# Reading a nanobody interface with FliW

An aspartate on a loop of the flagellar assembly factor FliW is a meeting point for all three binding loops (CDRs) of the nanobody in this tutorial. All structures and binding effects here are computed, not measured.

Target sequence: MQINTEPFGAIEIHEEDVITFPEGIPGFEELRRFTLLSMGEGFVNFFWLQSLERPEICFVVTDPFVIYNGYEVKLEDADVEFLGITSPDTVLTLVVVVIPEDPRDIRVNLKAPLIINVEKKLGKQVLQQDESLPIRYYLNR

Starting nanobody: QLQLVESGGGLVQAGGSMRLSCAASRNIFGRNMGWHRQAPGKQRELVAKILGEGINYADSVKGRFTISRDNTKNTVYLQMNSLKVEDTAVYYCAAFSSSSTVDYWGQGTQVTVSS

Computed backbone of the complex, before any changes:
């Protein structure tokens, strides 16, 4: 299937690579269909989470287990059921990267990961209860 | 539709090392990927699988084998160290559709460990 994107123009993707966020992402609740795209050479652990509905909306995401020593995620039973998780090896965890004008202020919210069941192609932003997790974790400081 | 091509197999002495590569024809990030192997006369068995930084190994290879990926090249690797004769097998790259179900297989690459 062909989709429009702002970073890459029109691109071809497969329907099996579409991830549904049934409740959207906070602040973008109307956007429910996304795909993951590589950011290319030099950005090994960073990806675009591209909206299929709005070509200008794409999030930069990264793997919190790479950037934060000892990162752990807890999922409540309701989240596990919502996402249809039957095995932990189908769960992908990502965090949204905030990229302001000053690159020293590039940061992630470790308290609000995106949890994706890659088997069911379902995603949800799940607020963590651990109060020690920073909402602003700076990558260039 | 997803093509997987293994490379890097061959002959190696016991105790040696070898790295296998699996090139995918399109983006594999967000997809559970892995390696299986099939020794002569045996069933194909899981060796390792990876999703993000989530990694699982068969007990027989823990500490000796390392699975990794390069998302910019759509490539999965299997670094095999401290090889044993019993590691001799055809090694297959796999793309999973579920925790235990494989949608796409590569053609396989032979690894032969000589004593």
């Amino acid at each position: 299937m062909q989709i429009n994107t702002e970073p890459f123009g029109a691109i071809e993707i497969h329907e099996e690579d579409v991830i549904t966020f049934p409740e959207g992402i906070p602040g973008f609740e109307e956007l429910r269909r996304f795909t993951l795209l590589s950011m290319g050479e030099g950005f090994v652990n960073f990806f675009w989470l591209q909206s299929l509905e709005r070509p200008e909306i794409c999030f930069v995401v990264t793997d919190p287990f790479v950037i934060y020593n000892g990162y752990e995620v807890k999922l409540e039973d309701a989240d596990v059921e919502f996402l249809g998780i039957t095995s932990p090896d189908t769960v992908l965890t990502l965090v949204v990267v905030v990229i302001p004008e000053d690159p020293r202020d590039i940061r992630v919210n470790l308290k609000a990961p995106l949890i994706i069941n890659v088997e069911k192609k379902l995603g949800k932003q799940v607020l963590q209860q651990d109060e020690s997790l920073p909402i602003r974790y700076y990558l260039n400081r | 539709q997803l093509q997987l091509v293994e490379s890097g197999g061959g002959l190696v002495q016991a105790g040696g090392s070898m790295r296998l590569s699996c090139a995918a024809s399109r983006n594999i990030f967000g997809r559970n990927m892995g390696w299986h192997r099939q020794a002569p006369g045996k069933q194909r068995e899981l060796v390792a699988k990876i999703l993000g930084e989530g990694i699982n190994y068969a007990d027989s290879v823990k500490g000796r084998f390392t699975i990794s990926r390069d998302n910019t090249k759509n490539t999965v690797y299997l670094q095999m160290n401290s090889l044993k004769v019993e590691d001799t097998a055809v090694y297959y790259c796999a793309a999973f559709s579920s925790s235990s179900t494989v949608d796409y297989w590569g053609q396989g690459t032979q690894v032969t460990v000589s004593s």

Numbering runs sequentially along each chain, without an antibody scheme. The aspartate is FliW's D89, and the site also includes the acidic pair E16 and D17 and hydrophobic residues such as L36 and F47. Each step alters the current lead, the best nanobody so far, and is compared with it.

## Step 1

Problem: Good or bad for binding: G30L with N32Y?

Solution: Very bad, by prediction. In CDR1, G30 only grazes the target's L36, L92 and V118, while N32 hydrogen-bonds to the backbone of its D89. The variant cannot be placed reliably on FliW, and neither substitution can be blamed alone. The starting nanobody remains the current lead.

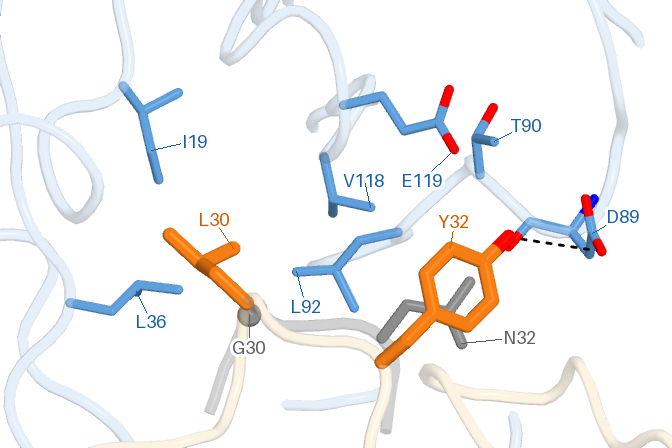
G30L and N32Y, with old side chains gray, new ones orange, and target residues including L36, D89 and V118 blue. Throughout, dashed lines are the polar contacts of just the one model drawn; the text counts only contacts that most of the models share.

## Step 2

Problem: Does K49G raise, lower or preserve binding?

Solution: It lowers predicted binding sharply. K49 in CDR2 lies against the target's D89 and forms a salt bridge with it. Glycine offers neither charge nor reach, which may explain why no dependable binding arrangement emerges. K49 stays.

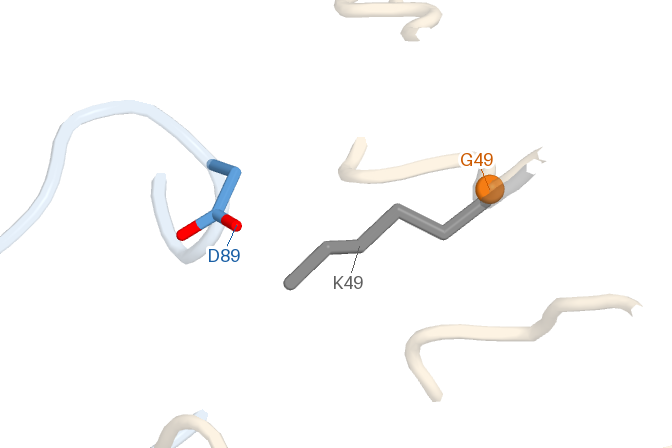
K49G overlaid on the earlier pose, with target D89.

## Step 3

Problem: Is F29G with G30A worth making?

Solution: Probably not; binding is predicted to fall steeply. F29 in CDR1 rests on the target's hydrophobic L36, F47, L92 and L94, and G30 brushes the same patch. The variant's placement is uncertain, and it is dropped. Losing the ring is a plausible cause, but alanine at 30 may contribute.

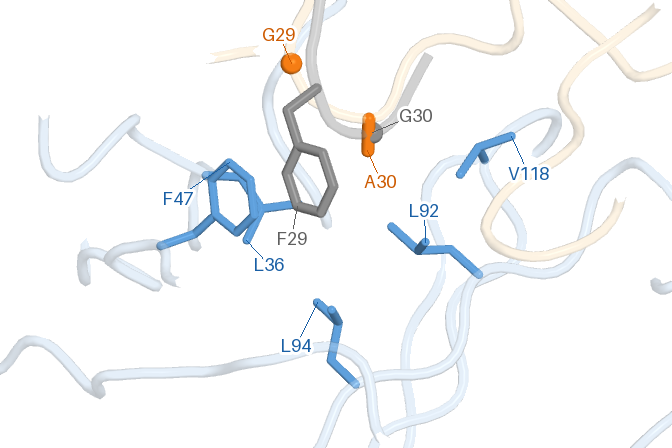
F29G and G30A overlaid on the earlier pose, with target L36, F47, L92, L94 and V118.

## Step 4

Problem: Would S99R hurt how the nanobody sticks to FliW?

Solution: Yes, it is predicted to hurt badly. S99 in CDR3 hydrogen-bonds to the target's D89, and with arginine no convincing complex is modelled. Although its charge complements aspartate, arginine may be too large for this spot. Serine is retained.

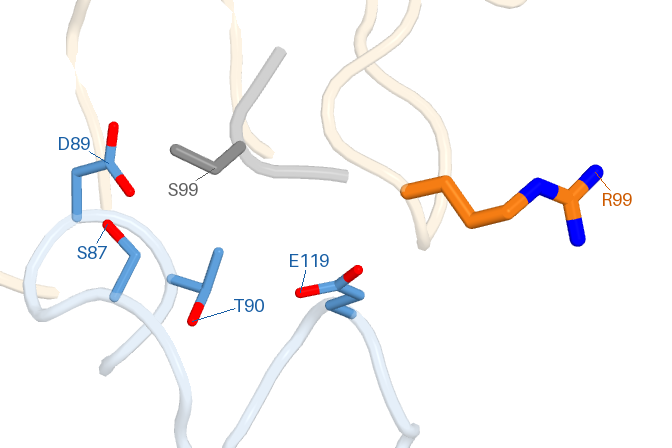
S99R overlaid on the earlier pose, with target S87, D89, T90 and E119.

## Step 5

Problem: Good or bad for binding: G54R?

Solution: Good, by prediction. G54 in CDR2 has no consistent contact with FliW. Arginine reaches the target's loop, lying against P88 and D89 and hydrogen-bonding to the P88 backbone. Its length and positive charge probably suit this acidic neighbourhood. G54R joins the current lead.

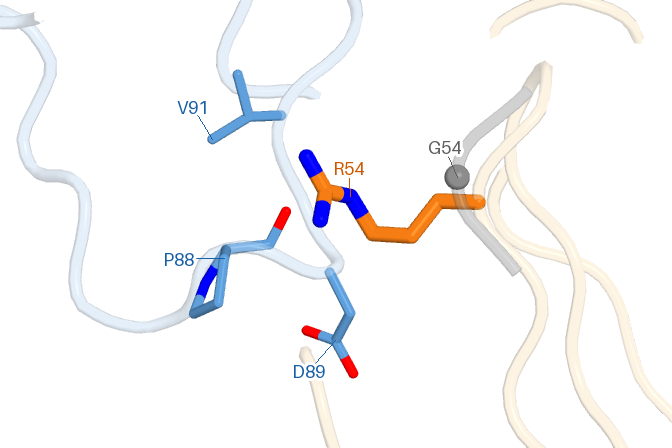
G54R with target P88, D89 and V91.

## Step 6

Problem: Does F29Q with S99Y raise, lower or preserve binding?

Solution: It lowers predicted binding greatly. Glutamine puts a polar group where F29 meets the target's hydrophobic patch, and tyrosine adds bulk where S99 bonds to the target's D89. Either could be responsible, and the modelled complex is too uncertain to show new contacts. Both are discarded.

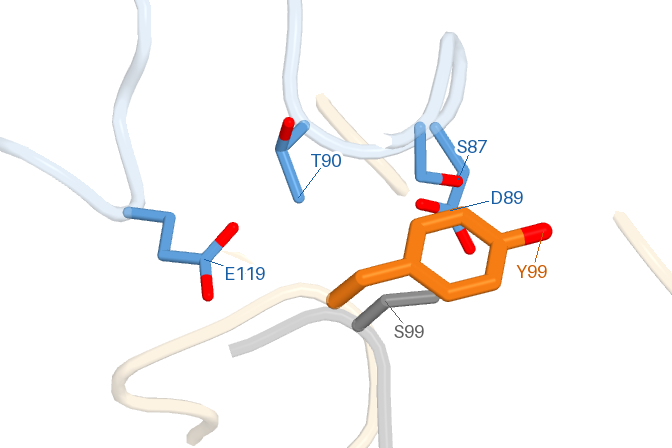
S99Y overlaid on the earlier pose, with target S87, D89, T90 and E119.

## Step 7

Problem: Is G30L with E53K worth making?

Solution: Probably, yes. A gain in binding is predicted. Where glycine makes only glancing contact, L30 settles against the target's D17, I19, V118 and K121. In CDR2, K53 keeps the contact with the target's V66 while removing a negative charge near its D63. The nanobody's F29 trades target L92 and L94 for L37 and S38, and its R31 loses a salt bridge to target D17.

Fuller packing and reduced repulsion could both help, but their shares cannot be separated. Both substitutions enter the current lead, so leucine at 30, also part of step 1, is acceptable at least in this setting.

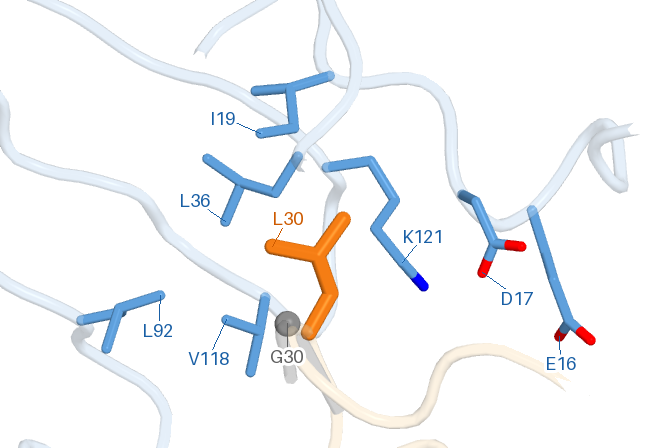
G30L with target residues including D17, I19, L36, V118 and K121.

## Step 8

Problem: Would R31N hurt the nanobody's hold on FliW?

Solution: Yes, it is predicted to hurt. R31 in CDR1 forms a salt bridge with the target's E16, whereas the shorter, neutral asparagine finds no regular partner. The nanobody's N27 also loses its bond to the target's L36 backbone. A hydrogen bond gained between its Y104 and target E16 apparently cannot compensate. R31 stays.

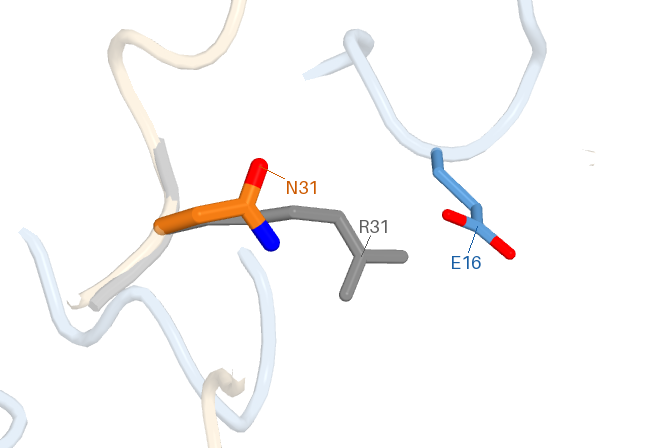
R31N with target E16.

## Step 9

Problem: Good or bad for binding: K49P?

Solution: Very bad, as modelled. The salt bridge to the target's D89 disappears, and proline makes no lasting contact. The nanobody's R54 and S98 also lose contact with target D89 and E119, respectively. Proline may distort the backbone, but glycine also fares badly here, suggesting that the lysine itself matters. The current lead is unchanged.

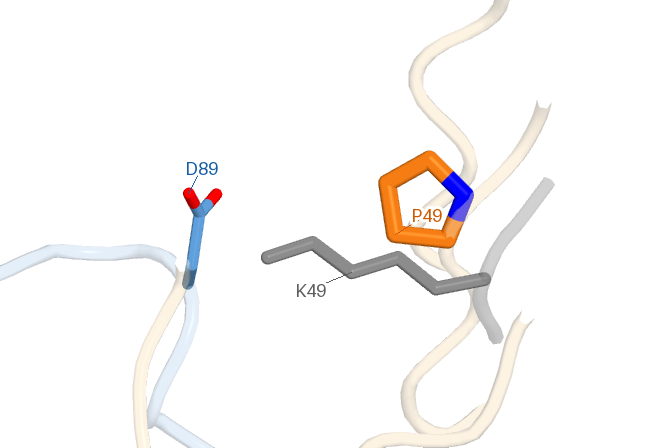
K49P with target D89.

## Step 10

Problem: Does N27H raise, lower or preserve binding?

Solution: It lowers predicted binding. N27 in CDR1 hydrogen-bonds to the backbone of L36, in a target strand. Histidine instead leans on the target's D17. The compact amide probably fits the bond's geometry better than a ring does, and N27 is kept.

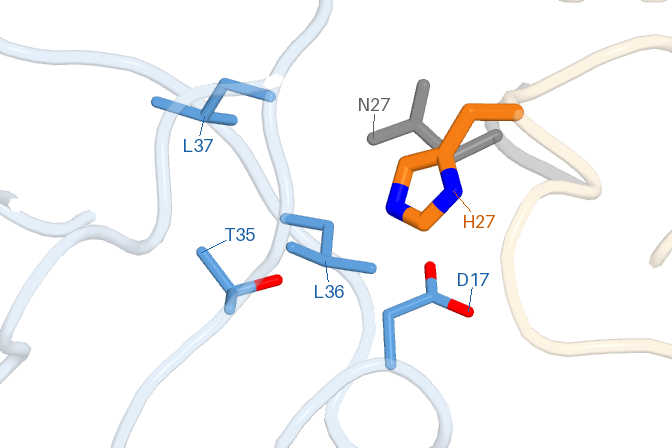
N27H with target D17, T35, L36 and L37.

## Step 11

Problem: Is F29I worth making?

Solution: Probably, yes; binding is expected to improve. Isoleucine touches the same target residues as phenylalanine: L36, L37, S38 and F47. The neighbouring L30 loses contact with the target's V118 and K121, so the contacts do not explain the gain. A smaller, branched hydrophobic side chain may simply fit more comfortably. F29I joins the current lead.

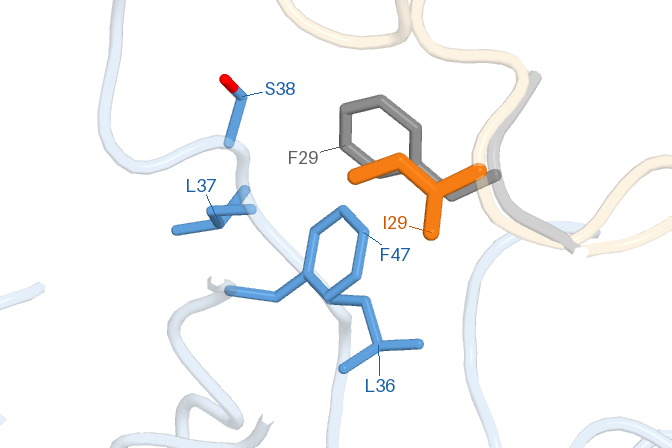
F29I with target L36, L37, S38 and F47.

## Step 12

Problem: Would D103Y hurt how the nanobody sticks?

Solution: Yes, a large loss is predicted. D103 in CDR3 sits near the target's E16, a like charge. Tyrosine removes that pairing and lies against target H14 and E16, which looks attractive locally. Elsewhere, however, the nanobody's L51 loses target L92 and its R54 loses target D89. The ring may shift the wider interface, though the cause is unclear. D103 remains.

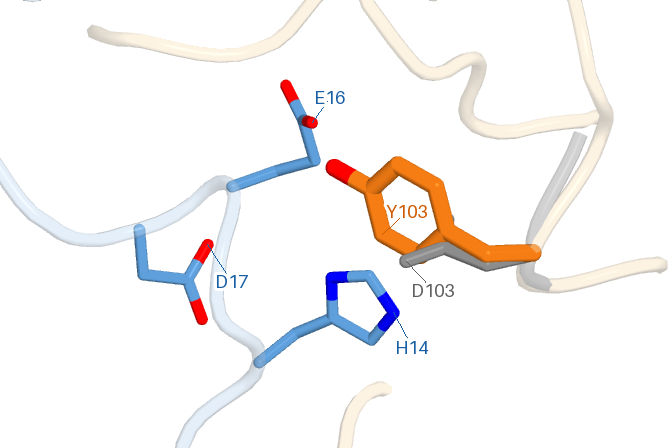
D103Y, with the previous nanobody overlaid on the new pose beside target H14, E16 and D17.

## Step 13

Problem: Good or bad for binding: L51I?

Solution: Very bad, by prediction. L51 in CDR2 nestles against the target's T90, V91, L92 and V118, while isoleucine reaches only D89 and V118. The nanobody's S99 also loses its hydrogen bonds to target S87 and D89. The two side chains are the same size, so branching nearer the backbone probably spoils the fit. Leucine is retained.

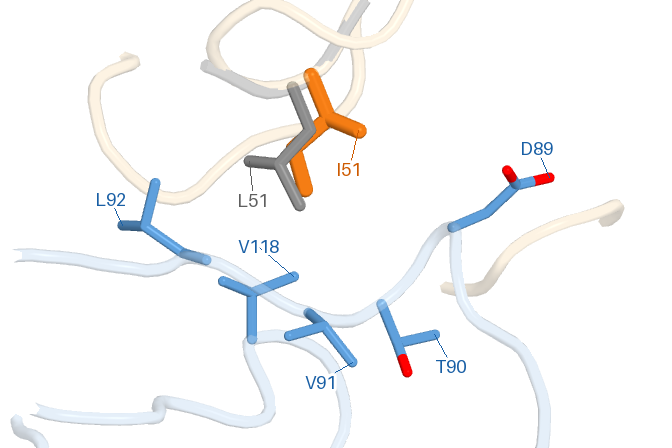
L51I with target D89, T90, V91, L92 and V118.

## Step 14

Problem: Does N32Y alone raise, lower or preserve binding?

Solution: It lowers predicted binding. Tyrosine keeps the hydrogen bond to the target's D89 backbone and adds packing on that residue. Despite some gains elsewhere, the nanobody's K49 loses its salt bridge to D89, and its L51 loses target T90. The larger side chain seems to crowd out a more valuable partner. N32 stays.

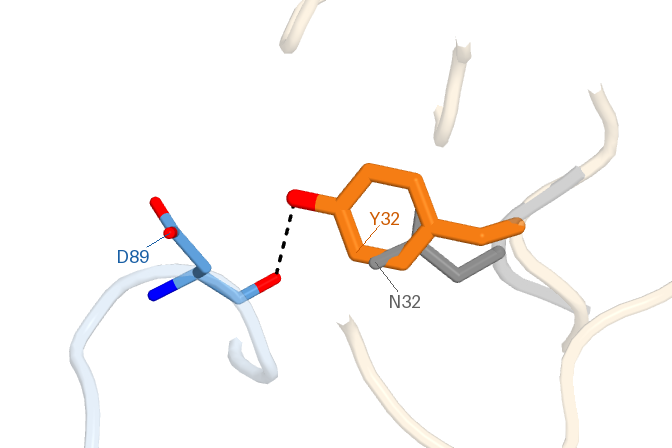
N32Y with target D89.

## Step 15

Problem: Is R26K worth making?

Solution: Probably not; binding is predicted to fall. R26 in CDR1 rests on the target's H14 and E16 and forms salt bridges with its E16 and D17. Lysine keeps the charge but merely skims H14. Arginine's longer reach and broad guanidinium group probably let it engage both acids. The substitution is left out.

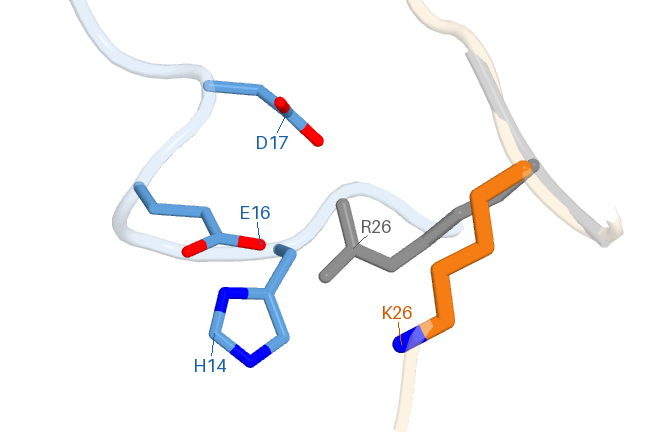
R26K with target H14, E16 and D17.

## What FliW wants from a binder

The best design is the one from step 11, carrying F29I, G30L, E53K and G54R. It is predicted to bind far better than the starting nanobody, and its interface is modelled with confidence.

Final nanobody: QLQLVESGGGLVQAGGSMRLSCAASRNIILRNMGWHRQAPGKQRELVAKILGKRINYADSVKGRFTISRDNTKNTVYLQMNSLKVEDTAVYYCAAFSSSSTVDYWGQGTQVTVSS

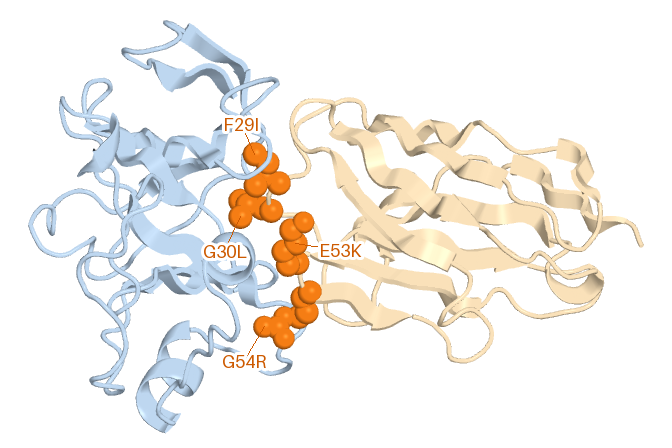
The final complex, with FliW pale blue, the nanobody pale orange, and side chains that differ from the start as orange spheres.

Around the target's D89 loop, the predictions favor a nanobody with lysine at 49 for the salt bridge, arginine at 54 to reach the backbone, and small hydrogen-bonding residues at 32 and 99. Facing the target's E16 and D17, they favor arginines at 26 and 31, with asparagine at 27 bonding to the nearby strand.

On the hydrophobic surface, they favor isoleucine at nanobody position 29 and leucine at 51. Leucine at 30 and lysine at 53 are favored as a pair.

They argue against removing the positive charges that form salt bridges, and against bulky residues at 32, 99 or 103. Glycine and glutamine at 29 are suspect, though neither is tested alone. Even conservative substitutions such as L51I and R26K cost predicted binding, so shape deserves as much attention as charge and hydrophobicity.